Substitutions in an antibody Fv directed at a Pseudomonas HEAT repeat protein

Target, a HEAT repeat domain-containing protein from Pseudomonas (possibly one domain of it): MTCKNATLPEILELSPRLEDADPGVRRLALIELADLELPEALPLLVAALRGDPDPGVRGEAARLLEAWEEDAVVDALCAALADPVPAVADSAAQSLGELKEPAVGRRLLPW

Starting Fv, heavy chain (HC) and light chain (LC): VH: QVQLQESGPELVKPGASVKISCKASGYTSTTSSMSWVKQSNGKSLEWIGIISNNGSYINYNQKFKGKATLTVDQASSTAYMQLNSLTSEDSAVYYCVRVIFLGGILYYWGQGTTLTVSS VL: DIVLTQSPSSIYASLGERVTLTCKASQDIIGLLNWFQQKPGKSPKTLIYRASNLADGVPSRFSGGGSGQDYSLTISSLEFEDIGIYYCLQDLSLPETFGGGTRLEIK

Predicted structure:
């Protein structure tokens, strides 16, 4: 039996909710996705920031991306500064500010 | 299955405007958007911009701001791209591309609309 | 803008050969890399999304890989219908940007 690569069971279970017609369901699914703390979640958070039709979902994606240390997160958040909805652009700017601070090792790891 | 039908080929004079349509069928569009791509000389591909299904989110490549205007008619599931102030440099094949945000970003391409700008 | 550099620009290969195409990004794109195939006279068709995920209906001889800045598309056994131009696209940042294409021919 050949296992599929690239799709983890935890992420696969979230997929239907990430596609739900209700933006509230999608927003909560993104929060659960980010809480998995899997590197495979990062492209999906970026996709939501890029293209979700609901500004609340895009804003949540921008806030969630703050927890990630990859340089590509900076690029994604910078693109969101041009978001037509000011609240989304503001969320992106706030997350960028947190990533630029010298004490940034805002590592996700306290313990 | 997503199906996209673009309007037919256009032959226009310099300085004119053209509006290309792209009708979508075969898919529910709750998390989808339409993007547009220019193909020059049969090879070079350039992203023009993207518009959400209800028109509430639009983003343009800065290179095409002022040249292209994207709109949608949600009731008819039809996206439009208007190109203004046409020159010979605008002669190309233009694709509408359905973009679906389903656990990632998935792309479904239309058949293309050939635009020829001739004096 | 993120620049994608595809190589080689052309490949001439025999039926049944293993063919590998590469796409190099000017920065880390975290696997947000797509591959498209454009057969002669046709519109592009999605082959691979998120670096390694095969799109529906794409033959299993196609596979994608890579991470960071370096990505590849492999055809395990070349078939005649694989003739065309192959493009990579990054969708991490706007504007989305394409590679220049790799033309695949059968010798």
């Amino acid at each position: 039996m050949t296992c599929k690569n690239a799709t983890l069971p935890e992420i696969l279970e979230l997929s239907p909710r990430l596609e739900d017609a209700d933006p509230g369901v999608r927003r909560l699914a993104l929060i659960e996705l980010a809480d998995l703390e899997l590197p495979e979640a990062l492209p999906l958070l970026v996709a939501a920031l890029r293209g979700d039709p609901d500004p609340g979902v895009r804003g949540e994606a921008a806030r969630l991306l703050e927890a990630w240390e990859e340089d590509a997160v900076v690029d994604a958040l910078c693109a969101a500064l041009a978001d037509p909805v000011p609240a989304v652009a503001d969320s992106a700017a706030q997350s960028l500010g947190e990533l630029k601070e010298p004490a940034v090792g805002r590592r996700l790891l306290p313990w | 299955q997503v199906q996209l039908q673009e309007s037919g080929p256009e032959l226009v004079k310099p300085g004119a405007s053209v509006k290309i349509s792209c009708k979508a069928s075969g898919y529910t569009s709750t998390t989808s958007s339409m993007s547009w791509v220019k193909q020059s000389n049969g090879k070079s591909l350039e992203w023009i911009g993207i518009i959400s299904n209800n028109g509430s989110y639009i983003n343009y490549n800065q290179k095409f701001k002022g040249k292209a205007t994207l709109t949608v008619d949600q009731a008819s599931s039809t996206a439009y791209m208007q190109l203004n102030s046409l020159t010979s440099e605008d002669s190309a094949v233009y694709y509408c591309v359905r973009v679906i945000f389903l656990g990632g970003i998935l792309y479904y391409w239309g058949q293309g609309t050939t635009l020829t700008v001739s004096s | 803008d993120i620049v994608l550099t595809q190589s080689p620009s052309s490949i001439y290969a025999s039926l049944g050969e293993r063919v590998t195409l590469t796409c190099k990004a000017s920065q880390d794109i975290i696997g947000l890399l797509n591959w498209f195939q454009q057969k002669p006279g046709k519109s592009p068709k999605t082959l691979i999304y998120r670096a390694s995920n095969l799109a529906d209906g794409v033959p299993s001889r196609f596979s994608g890989g890579g991470s960071g800045q370096d990505y590849s598309l492999t055809i395990s056994s070349l078939e005649f219908e694989d003739i065309g131009i192959y493009y990579c696209l990054q969708d991490l940042s706007l504007p989305e940007t394409f590679g220049g294409g790799t033309r695949l021919e059968i010798k």

Numbering is sequential along each chain, and residues without an HC or LC label belong to the target. All structures and outcomes here are computed predictions, untested by experiment.

The site spans helical surfaces around Glu19, from Leu42 to Arg50 and from Ala72 to Ala79, plus loops carrying Ala21 and Gly51 to Pro53. Initially, HC Thr30 rests on Ala21, HC Thr31 on Glu19 and Arg26, and CDR-H3 on Glu19, Ala47 and Gly51. HC Tyr57 hydrogen-bonds to the Arg50 backbone. The LC covers Leu42, Pro43, Val46 and Ala72, with a hydrogen bond from LC Gln27 to Asp75 and a salt bridge from LC Glu96 to Arg50. Each variant is compared with the template, the best design so far, which begins as the starting Fv.

1. HC Gly103→Pro with HC Ile105→Lys ranks far lower. In the template, HC Gly103 grazes Glu19 and Leu44, and HC Ile105 lies against Ala47. The variant has no reliable placement on the target. Proline may restrict a bend that glycine allows in CDR-H3, and lysine brings charge to a small nonpolar contact.

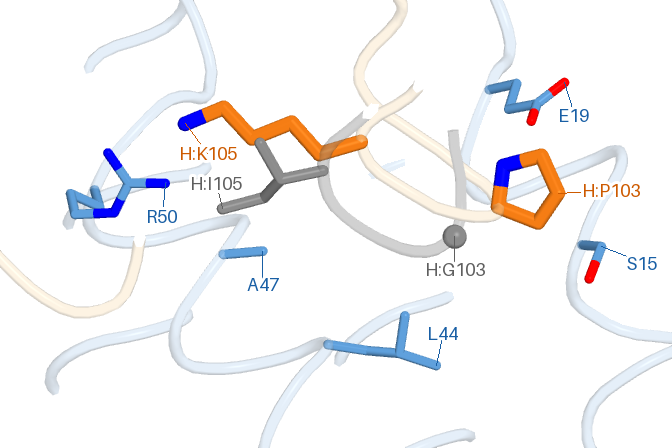
HC Gly103→Pro and HC Ile105→Lys near Glu19, Leu44 and Ala47, with old side chains in gray, new ones in orange and target residues in blue. Here and below, any dashes link polar atoms that lie close in one sampled model; the text goes by what most predictions agree on, which may be fewer bonds.

2. LC Arg50→Glu, LC Asn53→Arg and LC Asp91→Phe together score far below the template. The two CDR-L2 residues only skim the target, at Pro43 and Leu44 and at Asn5 to Thr7, while the LC Asp91 backbone hydrogen-bonds to the target's Arg50. The variant's binding mode is uncertain. Phenylalanine keeps that backbone group, but may crowd the arginine and removes a complementary charge.

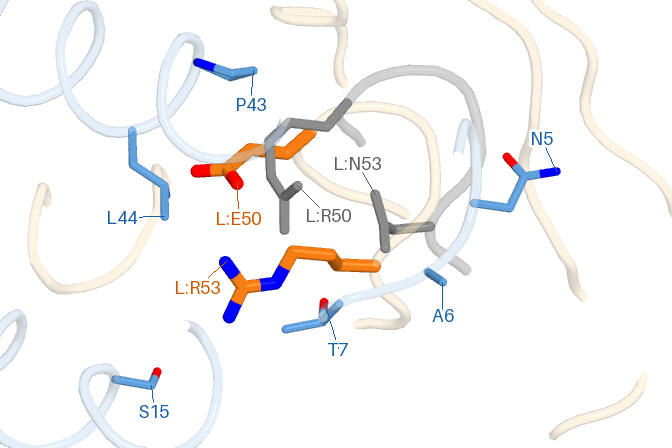
LC Arg50→Glu and LC Asn53→Arg, shown with Asn5 to Thr7, Pro43 and Leu44.

3. With HC Thr31→Val and HC Ile105→Pro, computed binding goes down sharply. The original residues contact Glu19 and Arg26, and Ala47, respectively, and the new ones cannot be placed with confidence. Valine preserves threonine's shape, whereas proline removes a backbone NH and constrains the loop, so proline seems the likelier disruption.

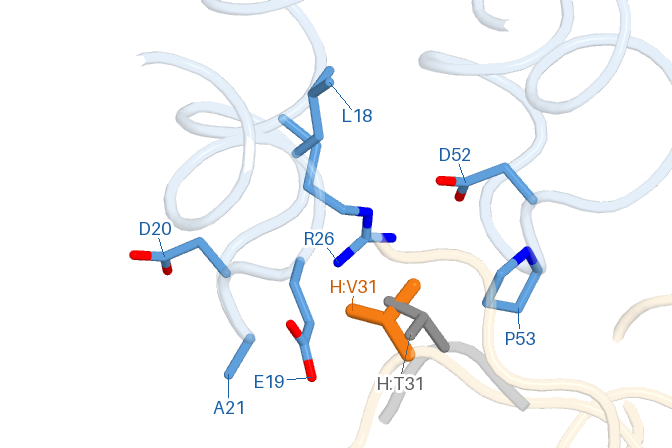
HC Thr31→Val beside Glu19, Ala21, Arg26 and Pro53.

4. The predicted effect of HC Phe101→Trp with HC Leu102→Gln is negative. The larger ring keeps Ala47 but trades Gly51 for Ala48, and glutamine lies against Glu19 as leucine did. LC Leu92 also loses Val46, suggesting that changes in CDR-H3 can loosen nonpolar packing on the other chain.

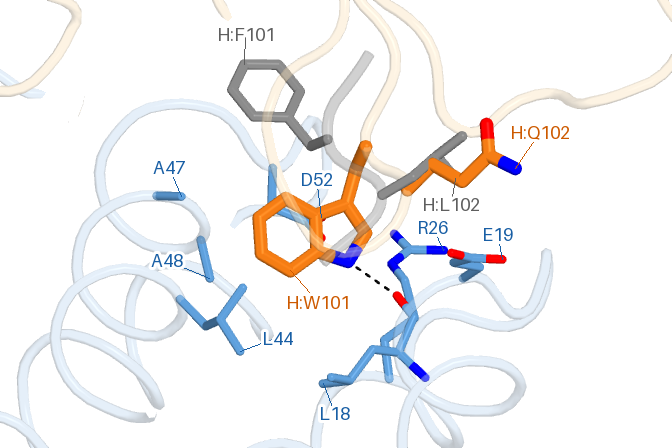
HC Phe101→Trp and HC Leu102→Gln among Glu19, Arg26, Ala47 and Ala48.

5. A variant combining HC Ser52→Thr, HC Phe101→Val and LC Glu96→Ala ranks far lower. HC Ser52 has only a marginal contact with Pro53, but the other substitutions remove the ring over Ala47 and Gly51 and a salt bridge to Arg50. Either loss could explain why no dependable complex emerges.

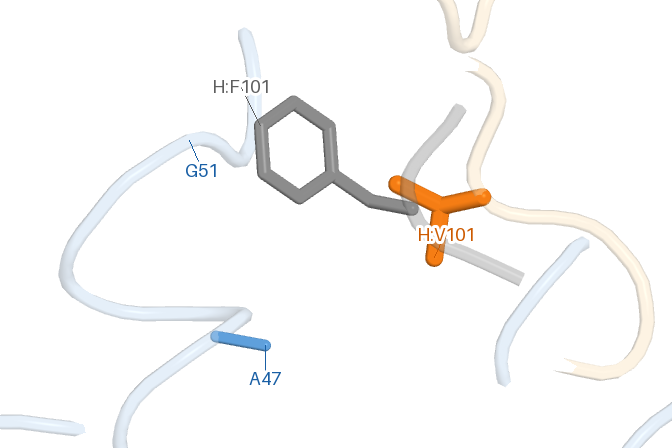
HC Phe101→Val near Ala47 and Gly51, with the variant laid onto the template's pose.

6. HC Ile105→Leu and LC Leu32→Phe have a strongly negative predicted effect. The template residues sit on Ala47 and on Pro43 and Val46, respectively, and the variant's position is unresolved. Both replacements remain hydrophobic, so shape or bulk against this helix is a more plausible problem than polarity.

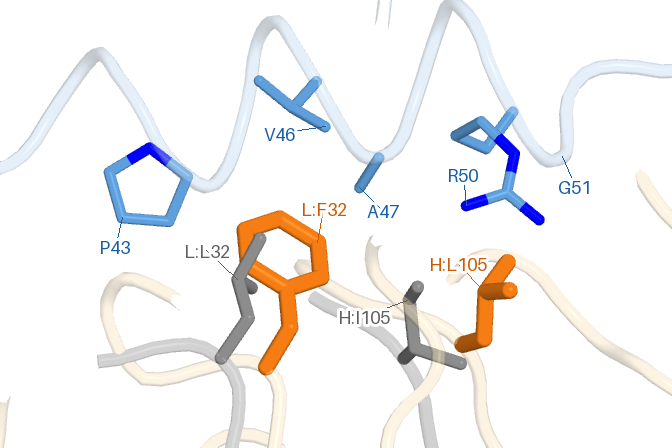
LC Leu32→Phe and HC Ile105→Leu alongside Pro43, Val46 and Ala47.

7. Computed binding goes down with HC Phe101→Ala, HC Leu102→Ile and LC Leu92→Val. These positions cover Ala47 and Gly51, Glu19, and Val46 and Ala72, respectively. The variant docks too uncertainly to give new contacts, but alanine and valine both shorten nonpolar side chains, probably leaving surface uncovered.

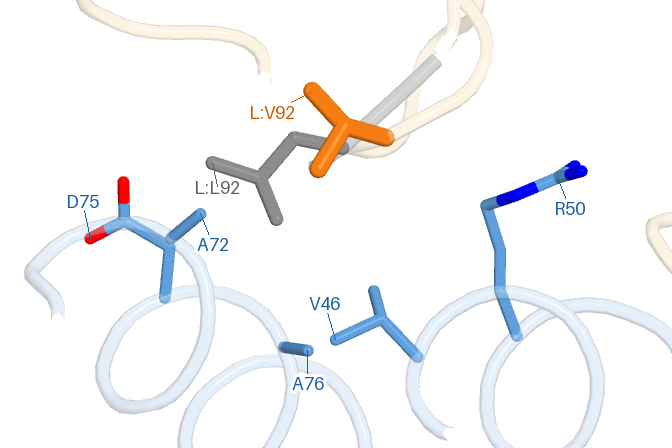
LC Leu92→Val with Val46, Ala72, Asp75 and Ala76.

8. HC Phe101→Gly paired with HC Ile105→Leu scores far below the template. Both original side chains meet Ala47, and the ring also covers Gly51. Deleting one and reshaping the other may deprive CDR-H3 of its footing, though the modelled complex is too doubtful to show this.

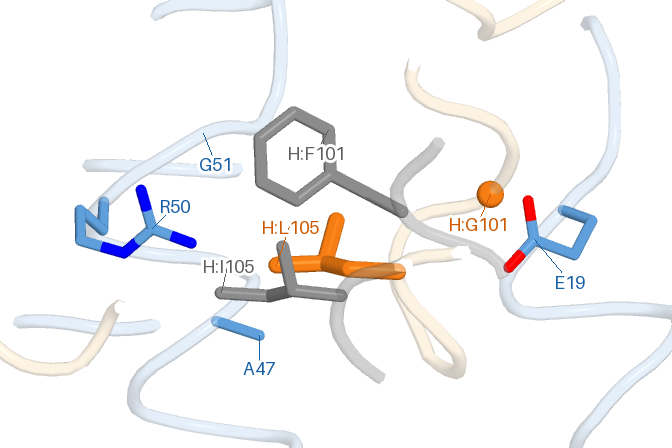
HC Phe101→Gly and HC Ile105→Leu near Ala47 and Gly51.

9. HC Ser33→Arg with HC Ile105→Gly ranks lower. The small serine just brushes Gly51, where a long charged side chain may not fit, and glycine gives up the isoleucine's packing on Ala47. No trustworthy arrangement is predicted, and the two effects cannot be separated.

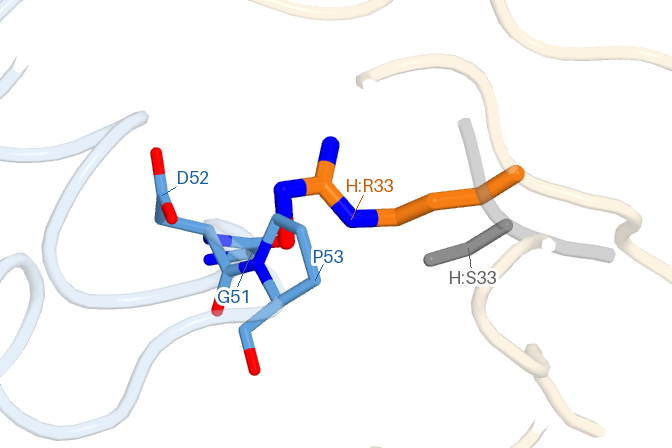
HC Ser33→Arg next to Gly51, Asp52 and Pro53.

10. For HC Leu102→His and HC Gly104→Tyr, the predicted effect is strongly negative. The leucine rests on Glu19, and the glycine lightly touches Leu44 and Ala47. The variant finds no clear orientation, perhaps because a loop passing so near the helix has little room for these rings.

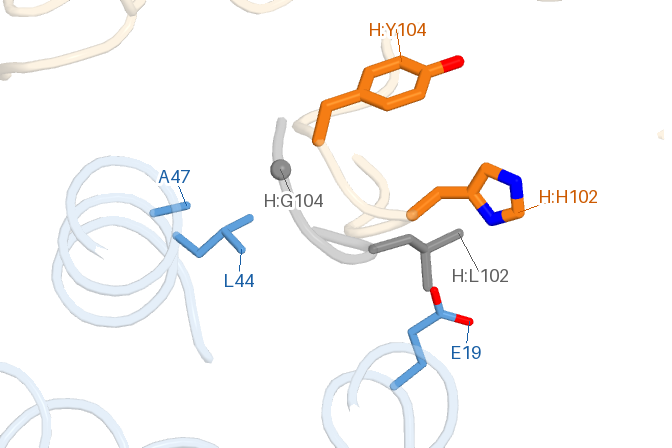
HC Leu102→His and HC Gly104→Tyr near Glu19, Leu44 and Ala47, with the variant laid onto the template's pose.

11. HC Gly103→Leu, HC Tyr107→Arg and LC Ser52→Thr leave computed binding about unchanged. Leucine reaches Ser15, beyond glycine's faint contacts with Glu19 and Leu44. However, the new arginine puts a like charge near the target's Arg50, which tyrosine only grazed. LC Thr52 lacks serine's slight contact with Asn5 and Ala6, and LC Leu92 loses Val46. Gains and losses may cancel, and the starting Fv remains the template.

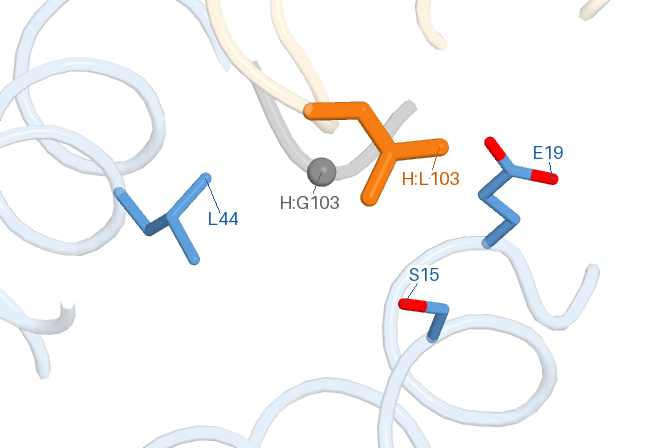
HC Gly103→Leu with Ser15, Glu19 and Leu44.

12. The combination of HC Ile100→Lys, HC Leu102→Pro and LC Leu92→Met ranks higher. Isoleucine had no consistent target contact, whereas lysine forms a salt bridge with Glu19. HC position 102 moves from Glu19 to Leu44, a natural partner for proline's nonpolar ring. Methionine only brushes Val46 and Arg50, where leucine sat against Val46 and Ala72. The Fv shifts: HC Phe101 leaves Ala47 and Gly51, joining HC Tyr57 on Pro53, and HC Thr31 exchanges Arg26 for Ala21. The charge pair is a plausible contributor, though it is not isolated. This variant becomes the template.

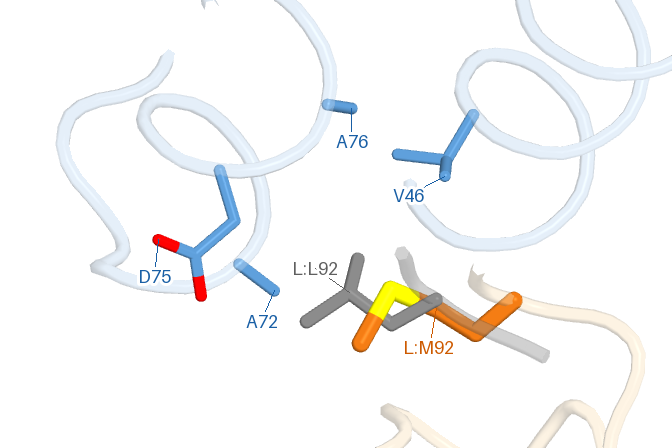
LC Leu92→Met near Val46, Ala72, Asp75 and Ala76.

13. With HC Phe101→Tyr and HC Pro102→Gly, computed binding goes down steeply. Phenylalanine lay against Arg26, Asp52 and Pro53, while tyrosine meets Gly51 and Asp52. Glycine gives up Leu44 for glancing contacts with Leu18 and Glu19. The Fv moves again, and gains elsewhere, including a hydrogen bond from HC Thr30 to the Ala21 backbone, do not compensate. The added hydroxyl or a more flexible loop could be responsible.

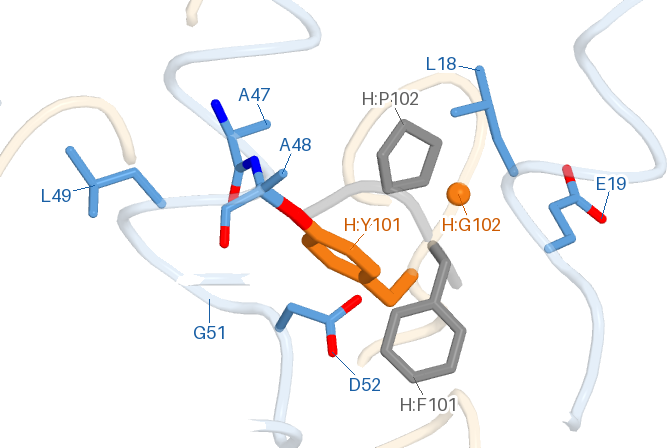
HC Phe101→Tyr and HC Pro102→Gly with Leu18, Glu19, Gly51 and Asp52.

14. LC Met92→Phe with LC Ser93→Val scores above the template. Methionine made little contact, but the ring settles against Val46, Ala72, Asp75 and Ala76. Valine reaches Ala79, where serine merely skimmed Arg50. Small alanine side chains leave a helix face open to larger hydrophobic partners, which probably explains the gain. LC Ile30 loses Ala72 and LC Asp91 closes on Arg50, while HC Thr31 regains Arg26 and HC Phe101 swaps Pro53 for Gly51. Both substitutions enter the template.

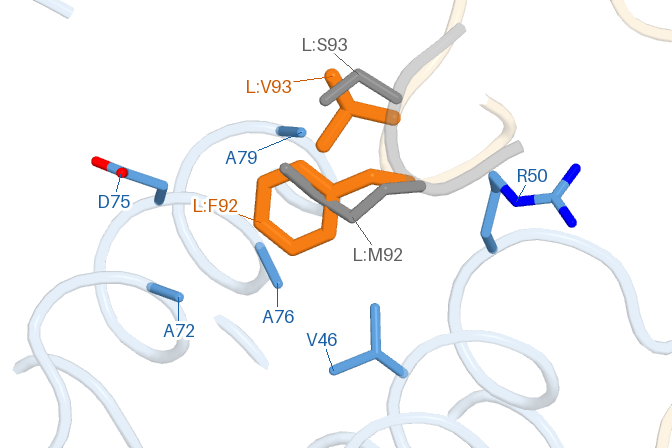
LC Met92→Phe and LC Ser93→Val against Val46, Ala72, Ala76 and Ala79.

15. HC Thr30→Asp, HC Thr31→Ser and LC Phe92→Met have a negative predicted effect. Aspartate, like the threonine before it, stays at the fringe of Ala21 and Pro53. Serine replaces firm packing on Arg26 with scattered light contacts, and methionine fails to fill the ring's place. LC Ile30 recovers Ala72 and HC Phe101 recovers Pro53, but the thinner packing at HC 31 and LC 92 appears to matter more.

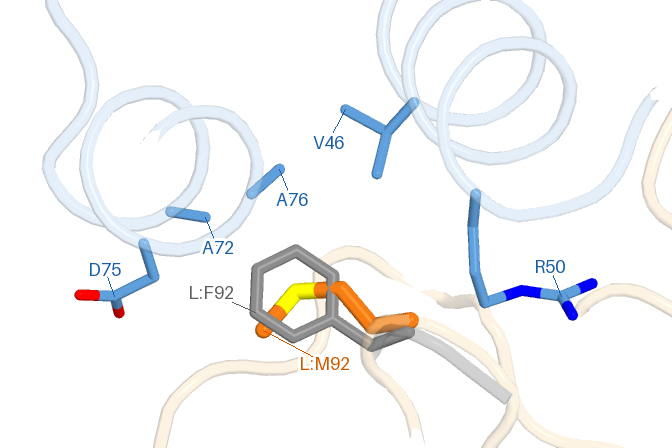
LC Phe92→Met beside Val46, Arg50, Ala72 and Ala76.

16. Computed binding goes up with HC Thr31→Val and HC Asn54→Asp. Valine keeps Arg26, adds packing on Glu19 and Pro53, and makes a backbone-to-backbone hydrogen bond with Glu19. HC Thr30 and HC Phe101 also reach Glu19, and the ring returns from Gly51 to Pro53, although HC Tyr57 loses its hydrogen bond to Arg50. Neither residue at HC 54 contacts the target steadily, so the contacts point to valine without proving its role. Its different showing in variant 3 may reflect the accompanying proline or the earlier template. Both substitutions are carried forward.

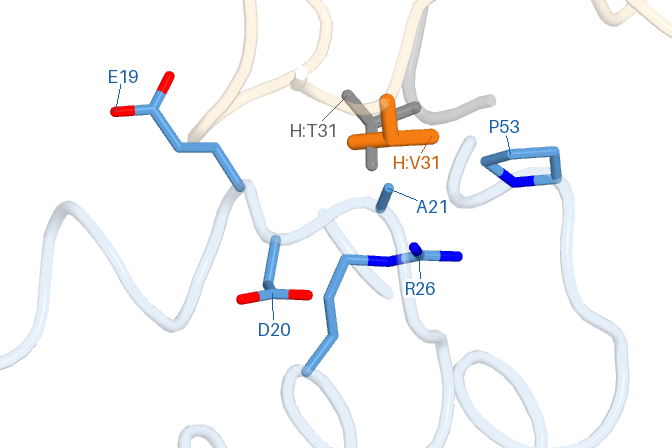
HC Thr31→Val among Glu19, Arg26 and Pro53.

17. HC Val31→Leu, LC Ile30→Ala and LC Leu32→Phe rank far lower. They alter the valine seated on Glu19, Arg26 and Pro53, shorten the side chain on Leu42 and Val46, and enlarge the one on Pro43 and Val46. No convincing complex results. LC Phe32 also appears in variant 6, which makes crowding there a reasonable suspicion, though it is never tested alone.

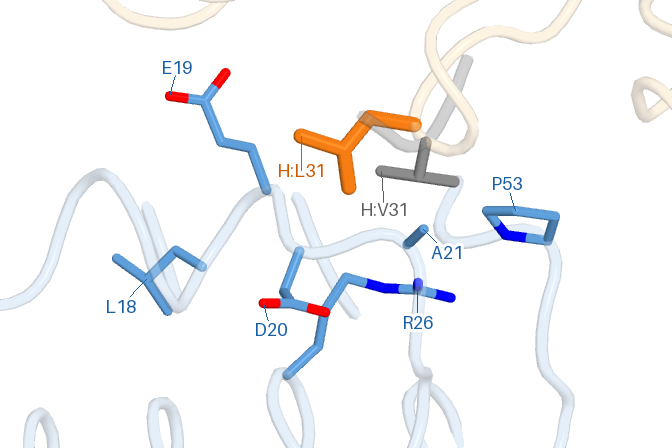
HC Val31→Leu near Glu19, Arg26 and Pro53, with the variant laid onto the template's pose.

The best design is variant 16, which ranks far higher than the starting Fv and has a confidently predicted interface. It carries HC Val31, Asp54, Lys100 and Pro102, with LC Phe92 and Val93.

Final sequence: VH: QVQLQESGPELVKPGASVKISCKASGYTSTVSSMSWVKQSNGKSLEWIGIISNDGSYINYNQKFKGKATLTVDQASSTAYMQLNSLTSEDSAVYYCVRVKFPGGILYYWGQGTTLTVSS VL: DIVLTQSPSSIYASLGERVTLTCKASQDIIGLLNWFQQKPGKSPKTLIYRASNLADGVPSRFSGGGSGQDYSLTISSLEFEDIGIYYCLQDFVLPETFGGGTRLEIK

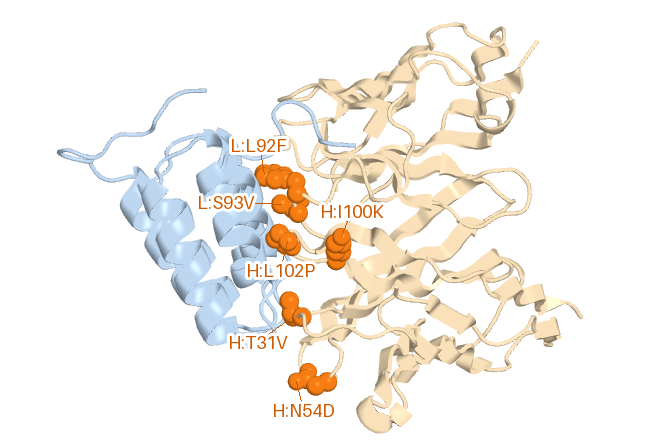
The final complex, with the target in pale blue, the binder in pale orange and side chains that differ from the start as orange spheres.

The predictions favor hydrophobic coverage of the target's exposed helices: an aromatic ring at LC 92 against Val46, Ala72 and Ala76, valine at LC 93 on Ala79, and aliphatic LC Ile30 and Leu32 over Leu42, Pro43 and Val46. Around Glu19 and Pro53, they favor compact valine at HC 31, phenylalanine at HC 101 and proline at HC 102, which finishes against Leu18 and Glu19. HC Lys100 offers a complementary charge, but its salt bridge is not among the final contacts.

Polar contacts center on the target's Arg50, which takes a salt bridge from LC Asp91, hydrogen bonds from the backbones of LC Asp91 and HC Gly103, and packing from LC Leu94. At the edges, LC Gln27 hydrogen-bonds to Asp75 and HC Tyr57 rests on Pro53 and Arg58.

The predictions argue against replacing HC Phe101 or HC Ile105, adding bulk at HC 104 or LC 32, and removing acidic residues near Arg50. Every variant combines substitutions, so these preferences are inferences about individual positions, best supported where they recur.